# Designing an antibody Fv against a RusA family endodeoxyribonuclease

The target is a RusA family crossover junction endodeoxyribonuclease from Alphaproteobacteria.

Target sequence: MWPELPIEFNVVGTPVSAQSKNTRAKAEWQEKVLAAAQSEVGYERWALMEERLSVSMYYFPQDPMPGDVDNIVKLTLDALAPNIYTEDHLIDRILVQRFNPEVSFSFADPSDTLVEAMTIGSPVLYVCIDEAPLRDLAQ

Starting Fv, numbered sequentially along each chain: VH: QVQLVQSGAEVKKPGASVKVSCKGSGYKFTVGFIHWVRQAPGQRLEWIGEIYPLERVTKYNQKFKGRVTLTVDISASTAYMELSSLRSEDTAVYYCARENVLIAFDIWGQGTLVTVSS VL: DVVMTQSPLSLPVTPGEPASISCRSSQSLVDSDGKTQLNWYLQKPGQSPQLLIYGGSNRASGVPDRFSGSGSGTDFTLKISRVEAEDVGVYYCMQSVADPNTFGQGTKVEIK

Modelled complex:
């Protein structure tokens, strides 16, 4: 049985760049990402195989995040294949946004999972996997 | 289902080499570490080394340094341990184990008996 | 190398009774993050090791709650509240705070 979209989950911790020299930190981050995703969809569900996907990531750091926001992306997405989606090439759209602690922000009509991310407290990464927005592009 | 499946038993003469394979399935092979552990007859478990498959970064127990080589074939989801210059005291069951970094060695292969005799 | 010492090395038990296994390390197993790097494994007859307890006290997935781990620093204990026939085998503690990872001698639990 395929999981229904959107798939939403929160990963507690600080994302690690693929370029980091700290091998154990990279491995730890990927284990956290995979565990959070599998807890949401279950271990016996089939991976998304043919869907065109959009992945949104909102990162809430504890301290102002050093480095580039795209450092969040590579290890996080890699950890989700093949268990959540079979291949990275299914992803047509990636949104990543960092919300450093000094920045004021609000979400219009946030999902329960996104509210939970802000309640858990930093550092936390919110992840949403949904269908790619082909219809929206036509507008 | 997460599992590690190892290659079959080997009989070797002193001075030869052995290469044991460990195929992972049911999980992302590049997430986490693969460890190698051996157990000689009647002896405790002994850690040999580890490999991080994504980057092929290795660490070895100094007892085996120079004789052991850990490698991976990511496309085949398979780890390998090669032990050279075999001695009779290398007779043991060799295990691979996956480390989930948040837990410990949570999945073990079935073991591979390597017998070194003249 | 960190030396891991288990006692007893042999533990015959009557089914339904408790069992307790001690593991002592030659140095603290608390890492720089304050996490305890002590794990317990069971090797049943003819099988590979299986994880029981990690981080000193956390039960691995699928491990019955009759198993518990406790201790701190250098002294650790594995307890089985009521031993069952399926619990026979050799129990090992392992440290992962220092290289190389090292195991205790093992404690053979068997039914009287």
């Amino acid at each position: 049985m395929w999981p229904e979209l959107p798939i939403e989950f929160n990963v507690v911790g600080t994302p690690v760049s693929a370029q980091s020299k700290n091998t154990r930190a990279k491995a730890e981050w990927q284990e956290k990402v995979l565990a959070a995703a599998q807890s949401e969809v279950g271990y016996e569900r089939w991976a998304l195989m043919e869907e065109r996907l959009s992945v949104s990531m909102y990162y809430f750091p504890q301290d102002p995040m050093p480095g580039d926001v795209d450092n969040i992306v590579k290890l996080t997405l890699d950890a989700l294949a093949p268990n959540i989606y079979t291949e990275d090439h299914l992803i047509d759209r990636i949104l990543v946004q960092r919300f450093n602690p000094e920045v004021s922000f609000s979400f219009a009509d946030p999902s329960d999972t996104l509210v939970e991310a802000m309640t858990i407290g930093s550092p936390v990464l919110y992840v949403c996997i949904d269908e790619a927005p082909l219809r929206d592009l036509a507008q | 289902q997460v599992q590690l499946v190892q290659s079959g038993a080997e009989v070797k003469k002193p001075g030869a080499s052995v290469k044991v394979s460990c195929k992972g399935s049911g999980y992302k092979f590049t997430v986490g570490f693969i460890h190698w552990v051996r157990q000689a007859p009647g002896q405790r478990l002994e850690w040999i080394g580890e490999i991080y498959p994504l980057e092929r970064v290795t660490k070895y127990n100094q007892k085996f340094k120079g004789r052991v080589t850990l490698t991976v074939d990511i496309s085949a989801s398979t780890a390998y341990m090669e032990l050279s210059s075999l001695r009779s005291e290398d007779t043991a069951v060799y295990y691979c184990a996956r480390e989930n970094v948040l837990i410990a060695f949570d999945i073990w292969g079935q073991g591979t008996l390597v017998t070194v005799s003249s | 190398d960190v030396v891991m010492t288990q006692s007893p090395l042999s533990l015959p038990v009557t089914p339904g009774e408790p069992a307790s296994i001690s593991c002592r390390s030659s140095q603290s197993l608390v890492d720089s993050d304050g996490k305890t790097q002590l794990n317990w494994y069971l090797q049943k007859p003819g099988q590979s090791p299986q994880l029981l307890i990690y981080g000193g006290s956390n039960r691995a997935s699928g491990v019955p709650d009759r198993f518990s781990g406790s201790g701190s620093g250098t002294d650790f204990t594995l307890k089985i509240s009521r031993v069952e026939a399926e619990d026979v085998g050799v129990y090992y503690c392992m440290q992962s705070v220092a290289d190389p990872n090292t195991f205790g001698q093992g404690t053979k639990v068997e039914i009287k």

All structures and binding outcomes here are computed predictions, not measurements.

## The heavy-chain loops along the target's helices

Does heavy-chain F33Q+L102Y make the binder stick better? No, predicted binding is far worse than for the starting design, our first reference. There, F33 rests against target T23, R24 and A27, and L102 against target E28, E31 and K32. The variant cannot be placed reliably, and neither mutation can be blamed alone.

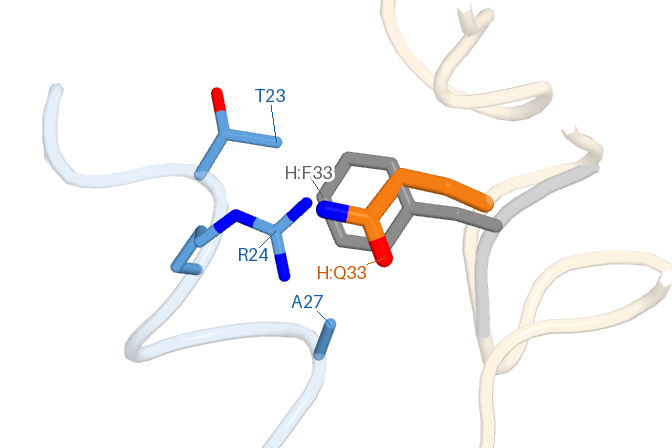
Heavy-chain F33Q, overlaid on the reference pose, with the old side chain gray, the new one orange and target T23, R24 and A27 blue. These views use one predicted model apiece and draw its polar contacts as dashes; the text follows the consensus of the predictions, so the two can differ.

What does heavy-chain V57I do to recognition of the target? Predicted recognition is essentially the same, so the reference stands. Both side chains only graze target T23, and the extra carbon apparently finds little to do.

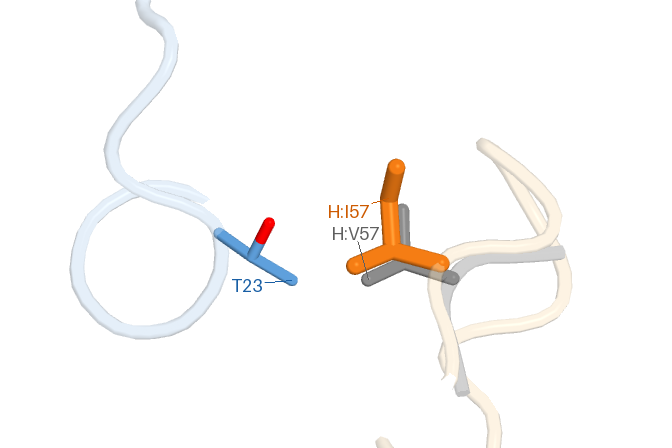
Heavy-chain V57I beside target T23.

How is binding affected by heavy-chain V31I? Positively, in the prediction, and this becomes the reference. Valine contacts target Q30, E31 and A79; isoleucine keeps the first two, while heavy-chain K28 loses touch with target P82. The larger side chain may fill the space better, but the contacts do not explain the gain.

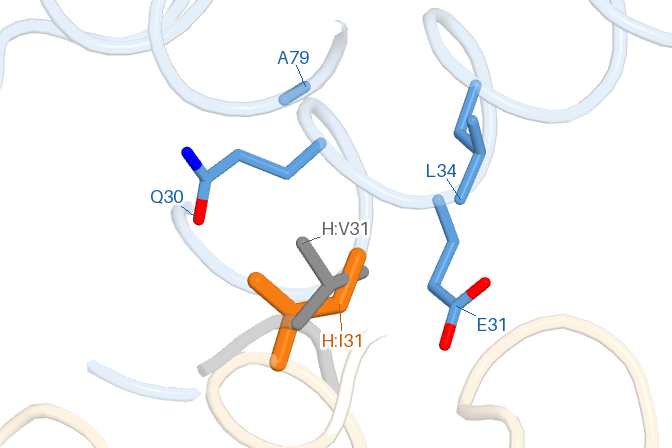
Heavy-chain V31I with target Q30, E31, L34 and A79.

Where does heavy-chain K28I+V57S rank? Below the reference in predicted binding. K28 forms a salt bridge with target D78 and hydrogen bonds to the target backbone at D78 and A81. Isoleucine can do neither, and lies against target P82 and N83 instead. S57, like valine, only skims target T23. The lost polar contacts are a plausible cause, though this step does not isolate them.

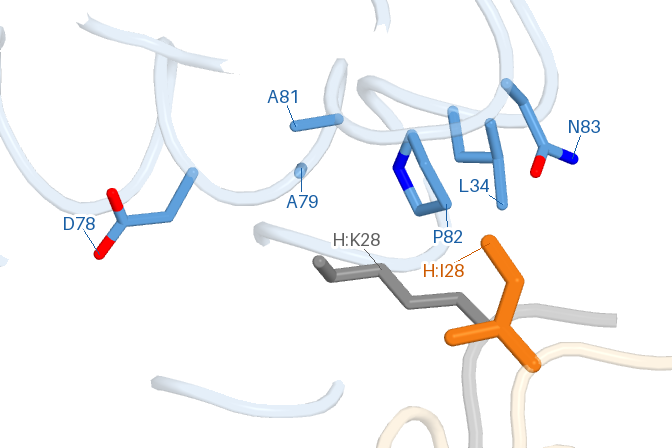
Heavy-chain K28I with target D78, A81, P82 and N83.

## The CDR-H3 and CDR-H2 contacts

Should heavy-chain L102W worry or reassure us? It should worry us: binding is predicted to worsen sharply. Leucine fits against target E28, E31 and K32, whereas the tryptophan variant has no dependable pose. The large ring is probably too bulky for this spot.

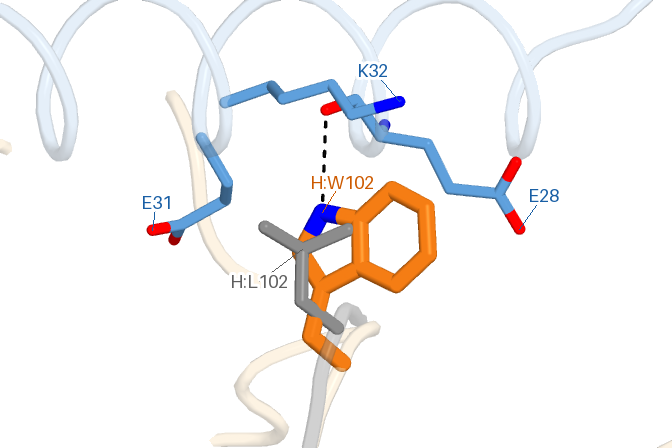
Heavy-chain L102W with target E28, E31 and K32.

Does heavy-chain E55W+V101K favour binding or disfavour it? It strongly disfavours it in the model. In the reference, E55 pairs with target K26, and V101 nestles against target A27, E28 and E31. The variant's placement is uncertain, but removing a salt bridge or putting a long, charged side chain into a close contact could each be costly.

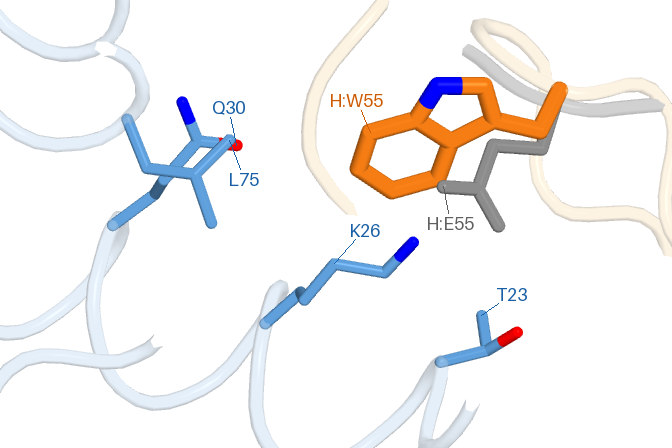
Heavy-chain E55W, overlaid on the reference pose, with target T23, K26, Q30 and L75.

Does heavy-chain L54R + light-chain D33E make the binder hold more tightly? Yes, predicted binding improves, and both mutations enter the reference. L54 hardly reaches target Q30, but arginine forms a salt bridge with target D78, despite the nearby positive charge of target K74. Light-chain position 33 has no stable contact before or after. The new bridge is therefore the likelier explanation, although neither mutation is tested alone.

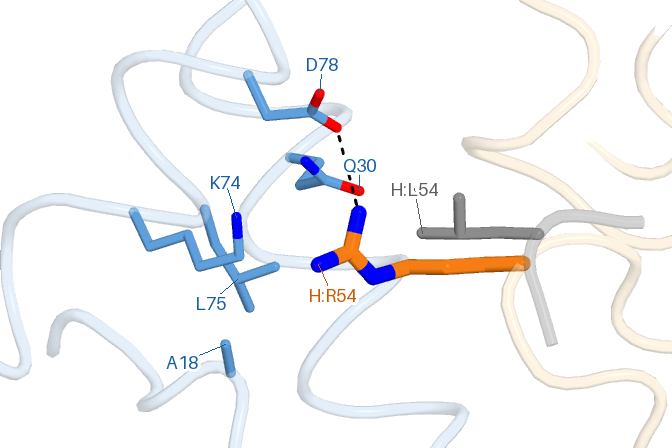
Heavy-chain L54R with target Q30, K74, L75 and D78.

## The helix face from target T23 to K32

How does heavy-chain F33S change recognition? Predicted recognition suffers greatly. Serine keeps none of the ring's packing against target T23, R24 and A27, and the salt bridge from heavy-chain E50 to target R24 also disappears. New contacts from heavy-chain R54 and E55 do not compensate. The ring may both cover the helix and hold target R24 in place.

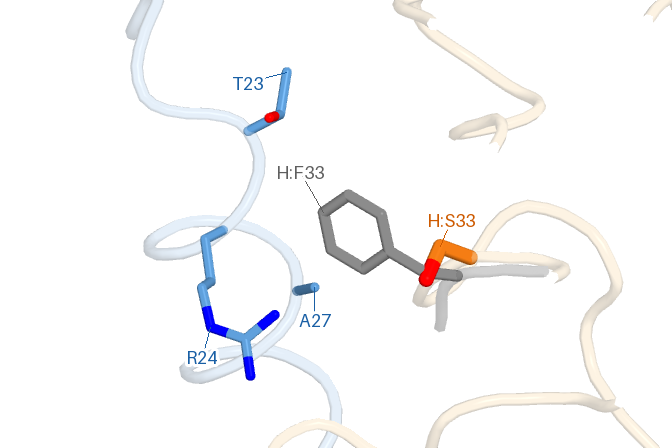
Heavy-chain F33S with target T23, R24 and A27.

How does binding respond to heavy-chain L102K? Very negatively, according to the prediction. Leucine's packing against target E28, E31 and K32 gives way to a complex that cannot be modelled with confidence. Nearby glutamates might seem to invite lysine, but this position probably needs a nonpolar fit against the carbon stems of those side chains.

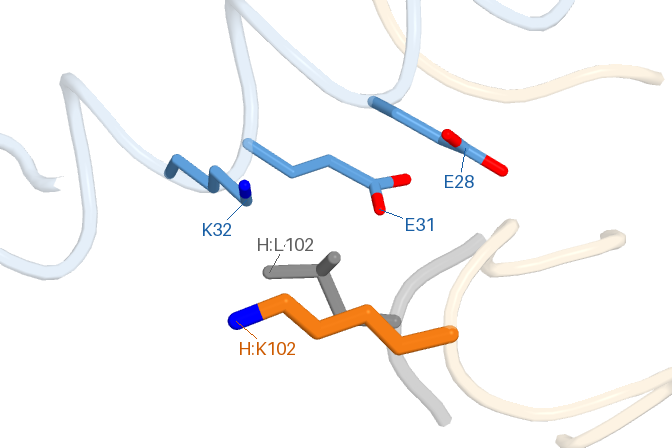
Heavy-chain L102K with target E28, E31 and K32.

How should heavy-chain V57H be ranked? Below the reference in predicted binding. Valine now sits against target T23, which histidine only brushes, although heavy-chain E55 gains a hydrogen bond to that threonine. Since isoleucine is tolerated in the earlier step, a branched, nonpolar side chain seems to suit this edge.

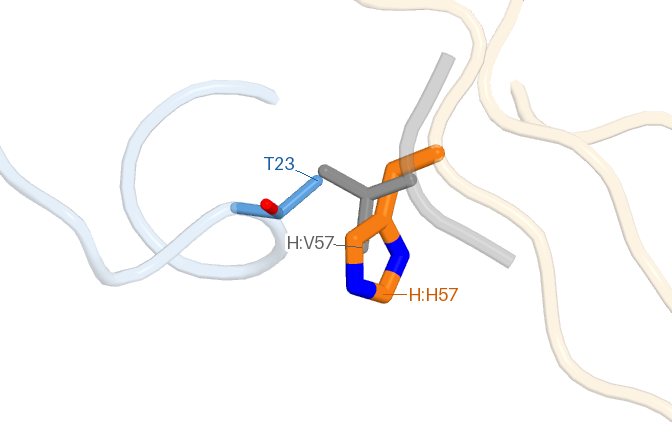
Heavy-chain V57H beside target T23.

## The patch around target D78

Is heavy-chain K28N+H35Y cause for concern or for optimism? For concern, as predicted binding falls steeply. N28 keeps lysine's hydrogen bonds to the target backbone at D78 and A81, loses the salt bridge and adds packing against target P82. Y35 hydrogen-bonds to target R24, which histidine scarcely reaches. Elsewhere, heavy-chain N100 lets go of target E31, and light-chain K35 of target E28. These losses may outweigh the new bond.

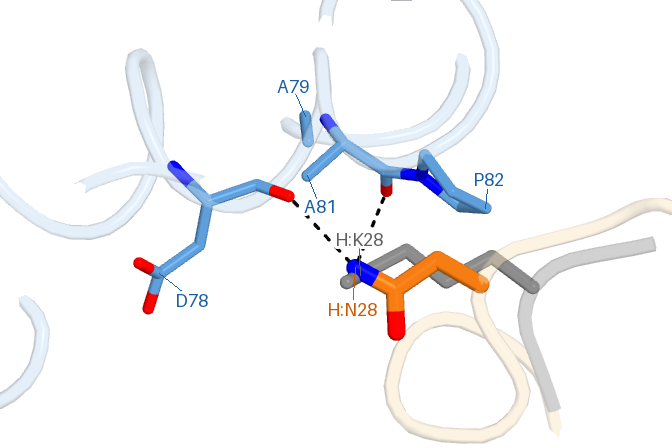
Heavy-chain K28N with target D78, A79, A81 and P82.

Does heavy-chain K28N+P53V work for binding or against it? For it, the model predicts, and the pair joins the reference. N28 makes the same contacts as in the previous step, which points to H35Y as the likely problem there. Neither proline nor valine at position 53 holds a target contact, but neighbouring heavy-chain Y52 gains one with target K26. Valine may let the loop settle differently, though the credit cannot be divided between the mutations.

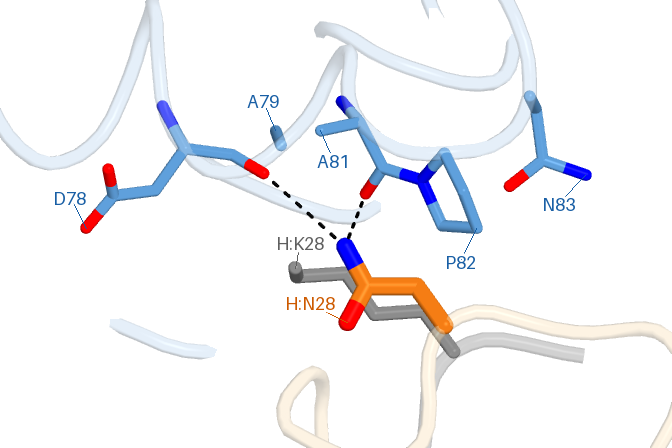
Heavy-chain K28N with target D78, A81, P82 and N83.

Does heavy-chain R54N+E55M improve the binder's grip? No, it makes predicted binding worse. R54 bridges to target D78 and leans on target L75, while E55 bridges to target K26. Their neutral replacements make only glancing contacts, suggesting that matched charges matter on this loop.

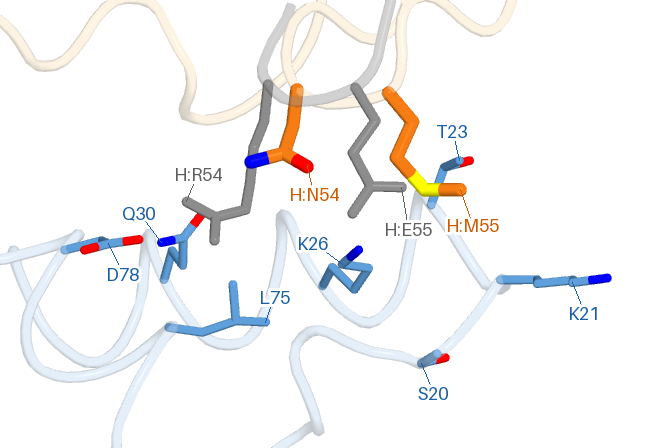
Heavy-chain R54N+E55M with target T23, K26, L75 and D78.

## Around target K26 and E31

What is the effect of heavy-chain T30L+Y52H on recognition? It is predicted to suffer badly. Position 30 loses its faint contact with target Q30, and histidine keeps tyrosine's contact with target T23 but not with target K26. The smaller ring may cover less of the helix, but these modest changes do not fully explain so large a drop.

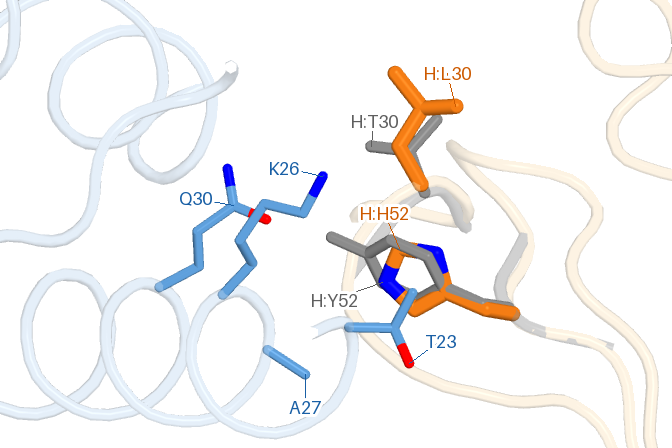
Heavy-chain T30L+Y52H with target T23, K26, A27 and Q30.

How is binding affected by heavy-chain E55D+L102E? Negatively, in the model. Aspartate preserves the salt bridge to target K26, but E102 gives up leucine's packing against target E28, E31 and K32, plausibly repelled by the glutamates. Hydrogen bonds from heavy-chain N28 to target D78 and heavy-chain N100 to target E31 also go. L102E is the stronger suspect, though it is not isolated.

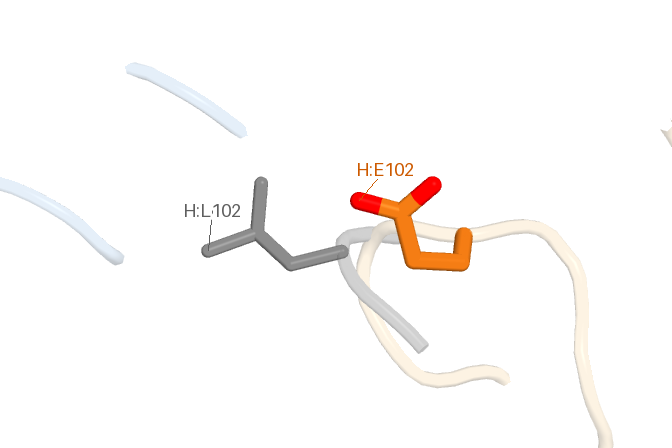
Heavy-chain L102E, with the reference binder overlaid on the variant's pose and no target residue near enough to draw.

Where does heavy-chain Y52W+N100R stand? Below the reference in predicted binding. Tryptophan retains tyrosine's contacts with target T23 and K26 and adds target A27, which heavy-chain V101 loses. Arginine still touches target E31 but lacks asparagine's hydrogen bond, while the V101 backbone gains one to that glutamate. With gains and losses mixed, the contacts single out neither mutation.

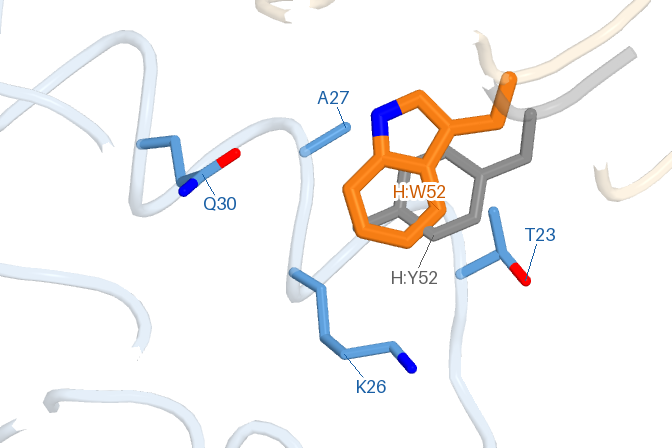
Heavy-chain Y52W with target T23, K26, A27 and Q30.

## The whole interface

The best design carries heavy-chain K28N+V31I+P53V+L54R and light-chain D33E. It is predicted to bind far better than the starting design, and its interface is modelled with confidence.

Final Fv: VH: QVQLVQSGAEVKKPGASVKVSCKGSGYNFTIGFIHWVRQAPGQRLEWIGEIYVRERVTKYNQKFKGRVTLTVDISASTAYMELSSLRSEDTAVYYCARENVLIAFDIWGQGTLVTVSS VL: DVVMTQSPLSLPVTPGEPASISCRSSQSLVDSEGKTQLNWYLQKPGQSPQLLIYGGSNRASGVPDRFSGSGSGTDFTLKISRVEAEDVGVYYCMQSVADPNTFGQGTKVEIK

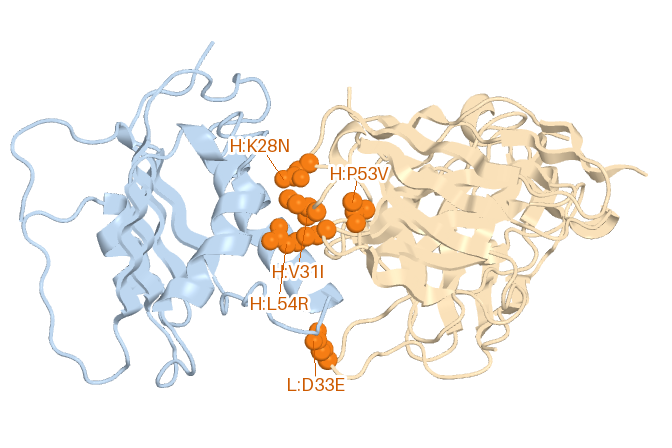
The final complex, with the target pale blue, the binder pale orange and the side chains that differ from the start as orange spheres.

The predictions favour nonpolar packing along the target helix from T23 to K32. On the heavy chain, that means aromatic F33 and Y52 and branched I31, V57, V101 and L102. Single mutations give the clearest support for isoleucine at 31, phenylalanine at 33 and leucine at 102.

Around that packing, the favoured design matches the target's charges. Heavy-chain E50 and E99 meet target R24, heavy-chain E55 meets target K26, heavy-chain R54 meets target D78, and light-chain K35 meets target E28, although no step mutates the partners of R24 or light-chain K35. Heavy-chain N28 hydrogen-bonds to the target backbone at D78 and A81, and heavy-chain N100 to target E31.

On the heavy chain, the predictions argue against shrinking F33, putting bulk or charge at 102, and placing histidine at 57. Paired mutations suggest, less firmly, avoiding tyrosine at 35, lysine at 101, a nonpolar residue at 28, replacements for Y52 and N100, and loss of the charges at 54 and 55.